Researcher: The surface this nanobody covers is a patch of helix, strand and loop on a polymerase nucleotidyl transferase domain-containing protein from Sulfolobaceae.

The target sequence is: MGKGKSAIESQIRMLKLAKEIVEEVASSFPNLEEVYIFGSRARGDYLDTSDIDILFVFKGIKEMNVFDRMYMVSRFIRGNVDYIVLDEGEKDRVKDKVLFWKREKGFVLL

The starting binder is: EVQLLESGGGEVQPGGSLRLSCAASGFTSSRDPSSWYRQAPGKQREWVSIISRRGFTDYAESVKGRFTISRDNAKNTLYLQMSSLRAEDTAVYYCARLPLGAGGQLLGSQYAYWGQGTLVTVKP

This is the structural model for those sequences.
Amino acid sequence: MGKGKSAIESQIRMLKLAKEIVEEVASSFPNLEEVYIFGSRARGDYLDTSDIDILFVFKGIKEMNVFDRMYMVSRFIRGNVDYIVLDEGEKDRVKDKVLFWKREKGFVLL
Amino acid sequence: EVQLLESGGGEVQPGGSLRLSCAASGFTSSRDPSSWYRQAPGKQREWVSIISRRGFTDYAESVKGRFTISRDNAKNTLYLQMSSLRAEDTAVYYCARLPLGAGGQLLGSQYAYWGQGTLVTVKP
């Protein structure tokens, strides 16, 4: 394990923020199906100052352009968060991701 | 006034390469999430690639391994390096940008901005 105390505290804080955001988005959009963490925080090679990378997976948005998708979610985004919004048929375009939340199951233990 | 201007399109033989550029002006940030789309004649516009604010990239499966999206923040320019081109890559290519404020949030009711497109023709 190559993480110091500062990096571990950063991960806890960022995952808590992600959880709050996901609760708000899930409340607002019944068609949110899954949320993943990806990027450096999913791989474990993040820095204290790294954004948390969140993948929101929705049903039924294949026809929306990328900016309409991001706009739809944007009012809930705050802090050092980077995010992508994909249709359920597109989710494997993001590799090395970790499931964080799933409709009907709730949050995965992190 | 904000503007996106694509360039670099043209005719190319199968297996060839092209580099598309999308110069942005009038935007307050050079790191807005940015994307390439394409539209072949008679088809719906399809997503090709995205680069996020922090530099995460992703690609449509049909172009993965052949196309590379990148960005030069100093020049406020988005690129698409295309290699191993095939006839099915023939399309008008558009860049798109979603301007975000500090912290990654959209500013008000802004919509995505699109360029006018640049034509790529891969000969049969």

Modeller: Every structure and outcome here reflects a computed picture of the interface rather than a measurement. Numbering runs sequentially along each chain, not by an antibody scheme. Substitutions are always in the binder, and each mutant is compared with the parent sequence, the best design so far.

Researcher: Does S35D, in CDR1, improve binding?

Modeller: The starting binder has no reliable placement, so Ser35 has no assignable contacts. The prediction is a regression. The mutant is also unplaced, leaving no structural explanation.

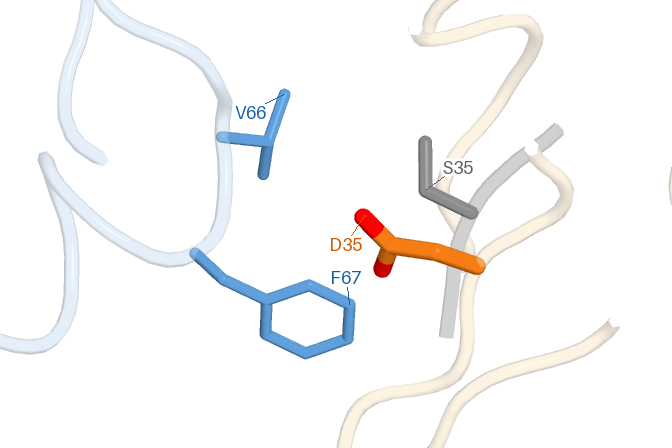
S35D beside target Val66 and Phe67, with the old side chain gray, the new one orange and target residues blue. In every panel, a dashed line is a polar contact in that particular model; a bond that most other predictions lack is treated as absent in the text.

Researcher: How would L106D with Y111F, both in CDR3, change engagement?

Modeller: Neither old residue has assignable contacts. The pair strengthens predicted engagement and carries forward. A defined pose emerges, though Asp106 makes no lasting contact and Phe111 only grazes target Tyr71, which hardly explains the gain.

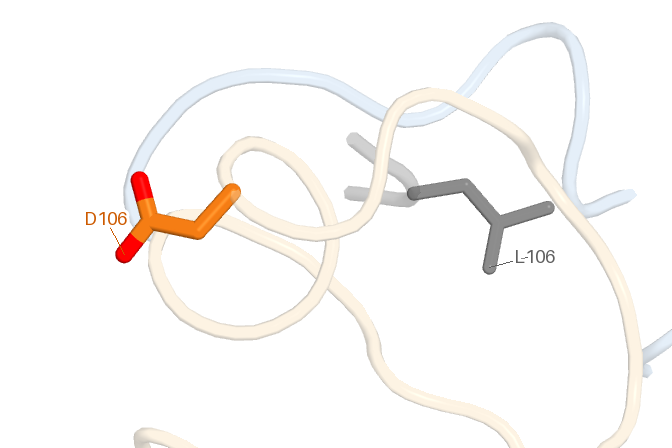
L106D, with the old binder overlaid on the new pose and no target residue near enough to draw.

Researcher: With S52G and L100R, does the binder still hold on as well?

Modeller: Ser52 in CDR2 brushes target Ile84, and Leu100 in CDR3 rests against target Tyr83. The mutant is predicted to hold less well. Neither new residue keeps a contact, and the pose shifts, gaining hydrogen bonds elsewhere but losing, among others, binder Arg53's salt bridge to target Asp51. Either substitution could be responsible.

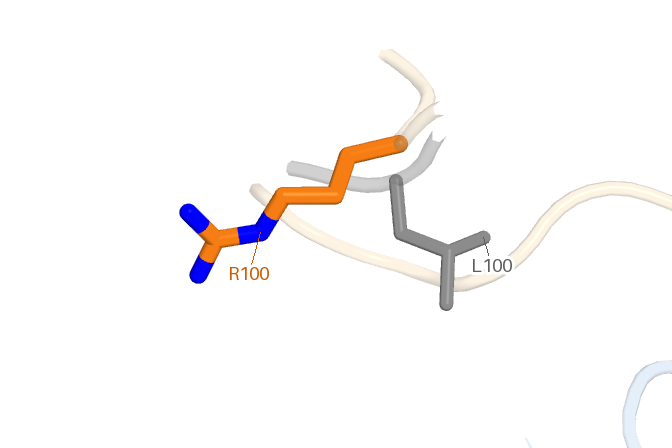
L100R, with the old binder overlaid on the new pose and no target residue within drawing range.

Researcher: Is F56Y an improvement?

Modeller: Phe56 in CDR2 lies against target Ile84 and Arg93. No, predicted binding regresses, and the placement becomes uncertain. Tyrosine's added hydroxyl may be hard to accommodate beside a nonpolar isoleucine.

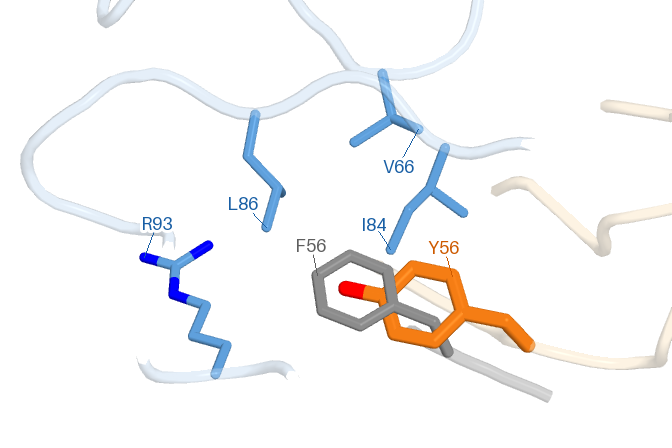
F56Y with target Val66, Ile84, Leu86 and Arg93.

Researcher: What would L98W do to engagement?

Modeller: Leu98 in CDR3 nestles among Phe67, Met70, Tyr71 and Ser74 on a target helix. Modelled engagement weakens sharply, with no dependable pose. Tryptophan is probably too bulky for that space.

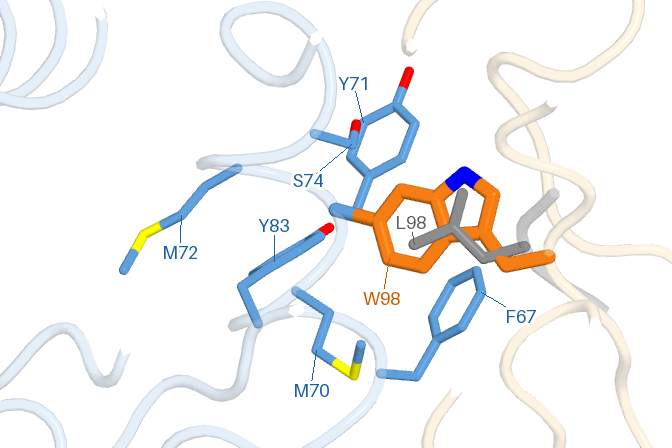
L98W with target Phe67, Met70, Tyr71 and Ser74.

Researcher: Does F56M hold on as well as the parent sequence?

Modeller: It replaces the ring that meets target Ile84 and Arg93. The predicted hold is far weaker, and no clear pose remains. Taken with the tyrosine result, this suggests the site prefers a flat, wholly nonpolar ring.

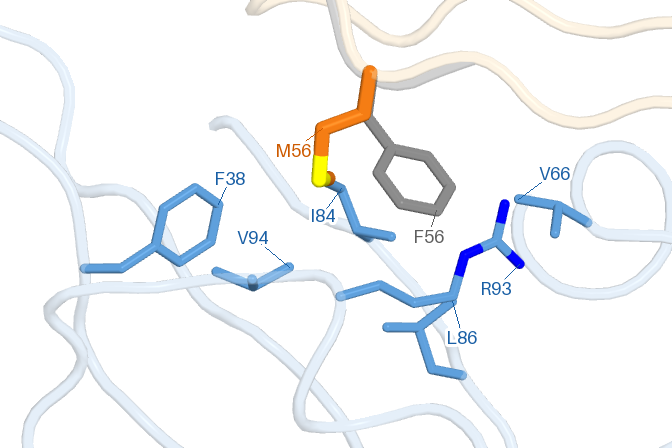
F56M overlaid on the earlier pose, with target Val66, Ile84, Leu86 and Arg93.

Researcher: Do S52T, D58N and Q110D together improve binding?

Modeller: Ser52 grazes target Ile84. Asp58 in CDR2 touches target Val66 and forms a salt bridge with target Arg93, while Gln110 in CDR3 meets target Ser74 and Arg75. A large regression is predicted. The binder has no settled position, possibly because Asp58's charge is gone, but this mutant cannot separate the causes.

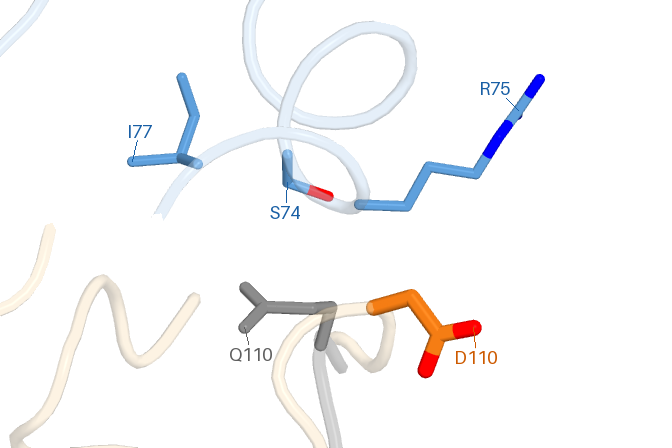
Q110D with target Ser74, Arg75 and Ile77.

Researcher: How would S35T with R53T affect engagement?

Modeller: Ser35 sits against target Phe67. Arg53 in CDR2 pairs with target Asp51 and touches target Asp82. Predicted engagement falls greatly, leaving no trustworthy pose. Crowding at Phe67 or shortening the side chain at binder position 53 could contribute.

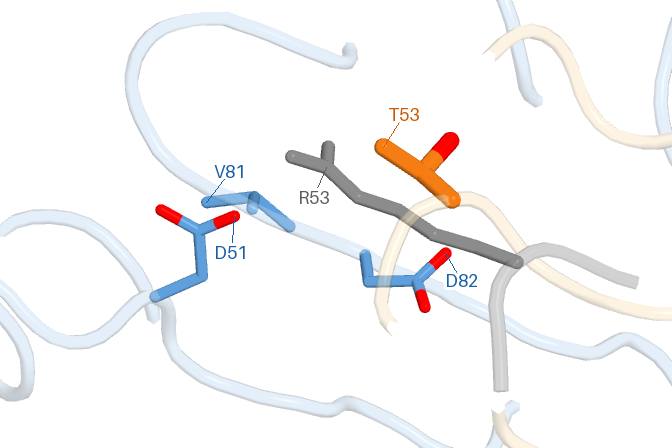
R53T with target Asp51, Val81 and Asp82.

Researcher: Does the binder keep its hold with D58L, L98M and Q110E?

Modeller: On the target, Asp58's partners are Val66 and Arg93, Leu98's are the helix residues around Met70, and Gln110's are Ser74 and Arg75. Yes, it is predicted to hold about as well, so the parent sequence stays. In a shifted pose, Leu58 meets target Arg93 and Val94, Met98 keeps target Phe67, Met70 and Tyr71, and Glu110 has no stable partner. Nonpolar packing may offset the lost salt bridge, and flexible methionine seems to fit the helix face.

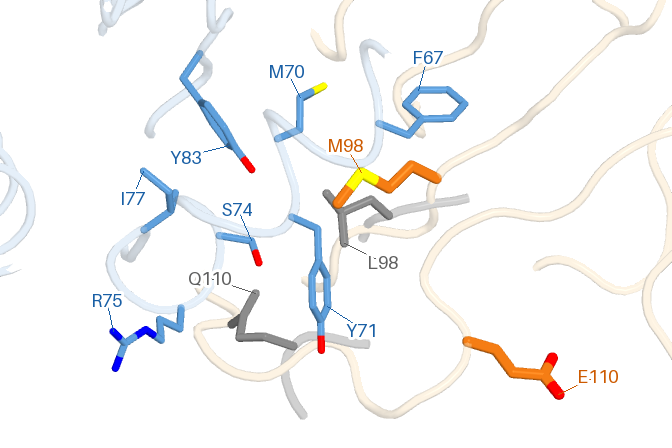
L98M and Q110E with target Phe67, Met70, Tyr71, Ser74 and Arg75.

Researcher: Is the combination of S35D, D58I and L100K an improvement?

Modeller: Ser35 contacts target Phe67, Asp58 contacts target Val66 and Arg93, and Leu100 contacts target Tyr83. No, computed binding is much worse, without a credible pose. Placing charges against aromatic rings may be costly, as may losing the salt bridge.

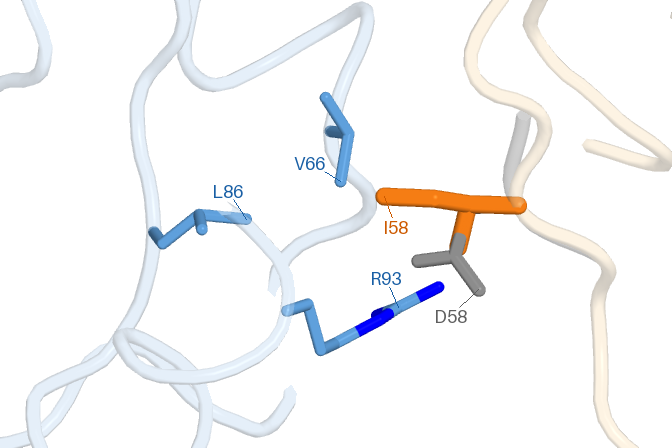
D58I overlaid on the earlier pose, with target Val66, Leu86 and Arg93.

Researcher: How would D58N alone change engagement?

Modeller: Asp58 lies against target Val66 and pairs with target Arg93. The substitution greatly weakens predicted engagement, and the pose becomes unreliable. Asparagine plausibly offers neither aspartate's charge nor leucine's nonpolar packing.

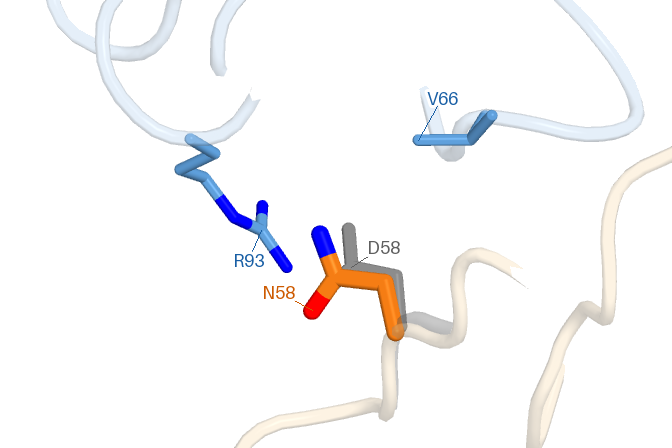
D58N with target Val66 and Arg93.

Researcher: Does a mutant with S35G and Q110Y hold on as well?

Modeller: Ser35 touches target Phe67, and Gln110 touches target Ser74 and Arg75. No, its expected hold is far poorer, with no firm placement. Glycine removes a packing side chain and tyrosine adds bulk, and either might matter.

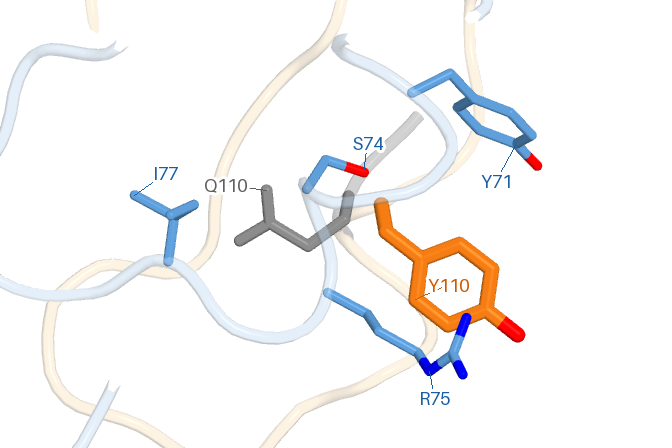
Q110Y with target Tyr71, Ser74, Arg75 and Ile77.

Researcher: Do S34D and R97E improve binding?

Modeller: Ser34 in CDR1 and Arg97 in CDR3 each just brush target Phe67. The prediction is a large regression, with the pose unresolved. Such light contacts explain little, though added negative charge might disturb the binder's loops.

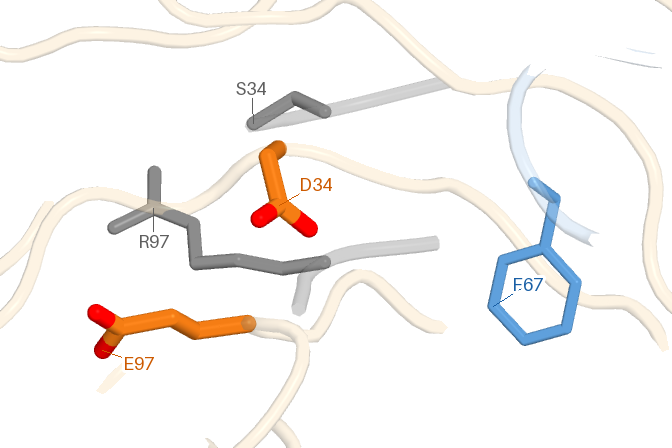
S34D and R97E with target Phe67.

Researcher: What does T57S do to engagement?

Modeller: Thr57 in CDR2 only skims target Arg93. Modelled engagement weakens. Ser57 has no persistent contact, and binder Ala112 loses its packing against target Tyr71. The effect may be indirect, perhaps through loop shape.

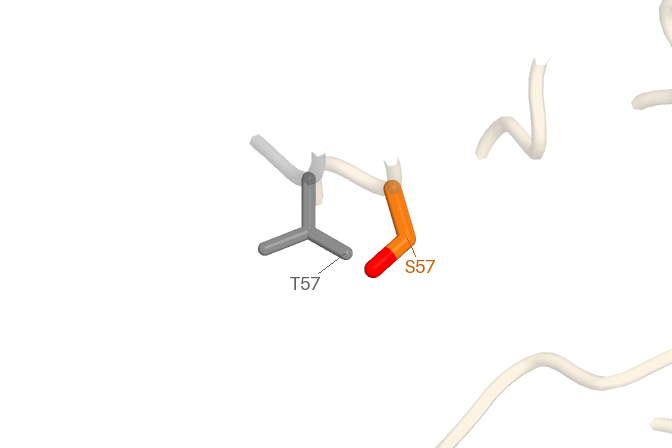
T57S, with no target residue close enough to show.

Researcher: With S52T alone, does the binder hold on as well?

Modeller: Ser52 makes only glancing contact with target Ile84. Yes, and it is predicted to hold better, so S52T carries forward. Thr52 lightly touches target Met70 as well as Ile84, although binder Gln110 loses target Arg75. The extra methyl group may fill a small nonpolar gap.

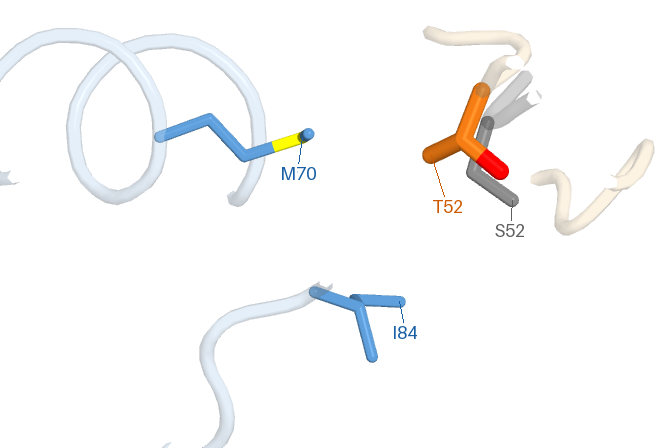
S52T with target Met70 and Ile84.

Researcher: How would S29L with R53M change engagement?

Modeller: Ser29 in CDR1 has no regular target partner, while Arg53 bridges to target Asp51 and touches target Asp82. Predicted engagement is much weaker. Leu29 finds no steady partner, and Met53 keeps only Asp82. The pose shifts, breaking binder Tyr37's hydrogen bond to target Asp68 and binder Phe56's contact with target Arg93. Those losses may explain the drop, but neither substitution is isolated.

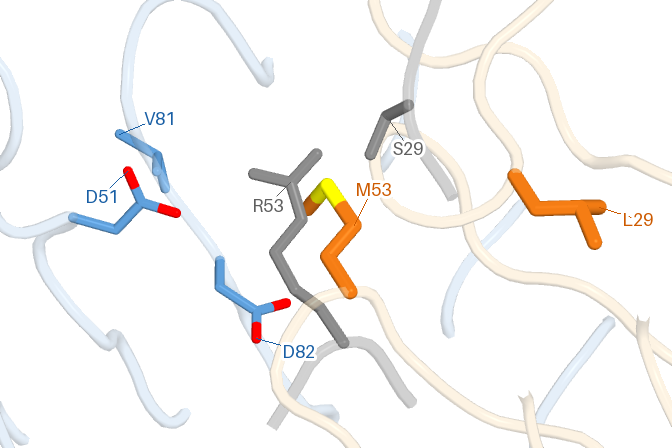
R53M and S29L with target Asp51, Val81 and Asp82.

Researcher: Do R53M, L100V and A102P represent an improvement?

Modeller: Arg53 contacts target Asp51 and Asp82, Leu100 contacts target Tyr83, and Ala102 in CDR3 has no consistent partner. Yes, predicted binding improves, and all three are kept. Met53 lies against target Asp82 and Tyr83, Val100 against target Ser74 and Tyr83, and Pro102 against target Gly79. Binder Gln110 also regains target Arg75. Broader packing and perhaps a stiffer loop seem to outweigh the lost salt bridge, but the credit belongs to the group.

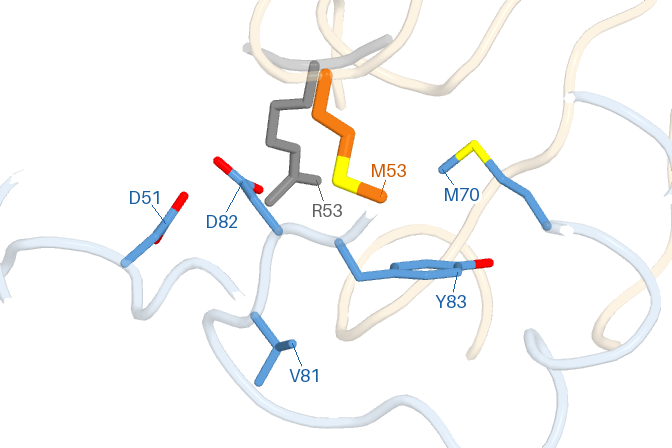
R53M with target Asp51, Met70, Val81, Asp82 and Tyr83.

Researcher: Which design is best overall?

Modeller: It carries S52T, R53M, L100V, A102P, L106D and Y111F. Its predicted binding is far better than the starting binder's, with moderate confidence in the interface.

Its sequence is: EVQLLESGGGEVQPGGSLRLSCAASGFTSSRDPSSWYRQAPGKQREWVSIITMRGFTDYAESVKGRFTISRDNAKNTLYLQMSSLRAEDTAVYYCARLPVGPGGQDLGSQFAYWGQGTLVTVKP

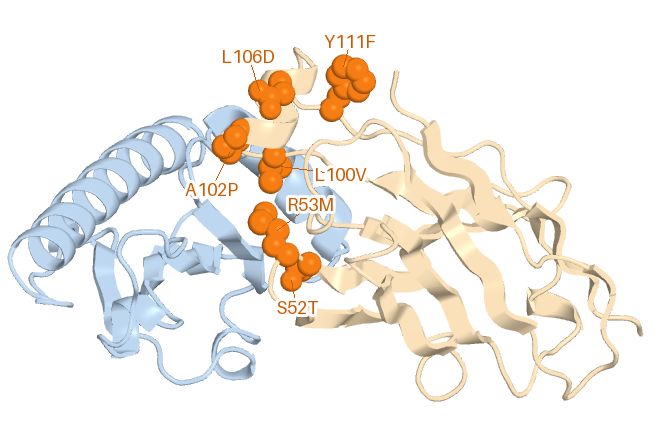
The whole final complex, with the target pale blue, the binder pale orange and substituted side chains as orange spheres.

Researcher: What does this target want from a binder?

Modeller: The predictions favor close, largely nonpolar packing on the target helix around Phe67 and Met70. The binder supplies this with a medium aliphatic Leu98, a small Ser35 and Thr52, while its framework Tyr37 hydrogen-bonds to target Asp68. They also favor phenylalanine at binder position 56 against target Ile84, and binder Met53, Val100 and Pro102 together around target Tyr83 and Gly79.

Complementary charges complete the modelled interface: binder Arg31 pairs with target Asp51 and Asp82, binder Arg54 with target Asp53, and binder Asp58 with target Arg93. Leucine at position 58 is tolerated in one combination.

In the binder, the predictions disfavor tryptophan at 98, tyrosine or methionine at 56, serine at 57 and asparagine at 58. Positive charge at 100 and acids at 34 and 97 also look unfavorable, though that evidence comes only from combined substitutions.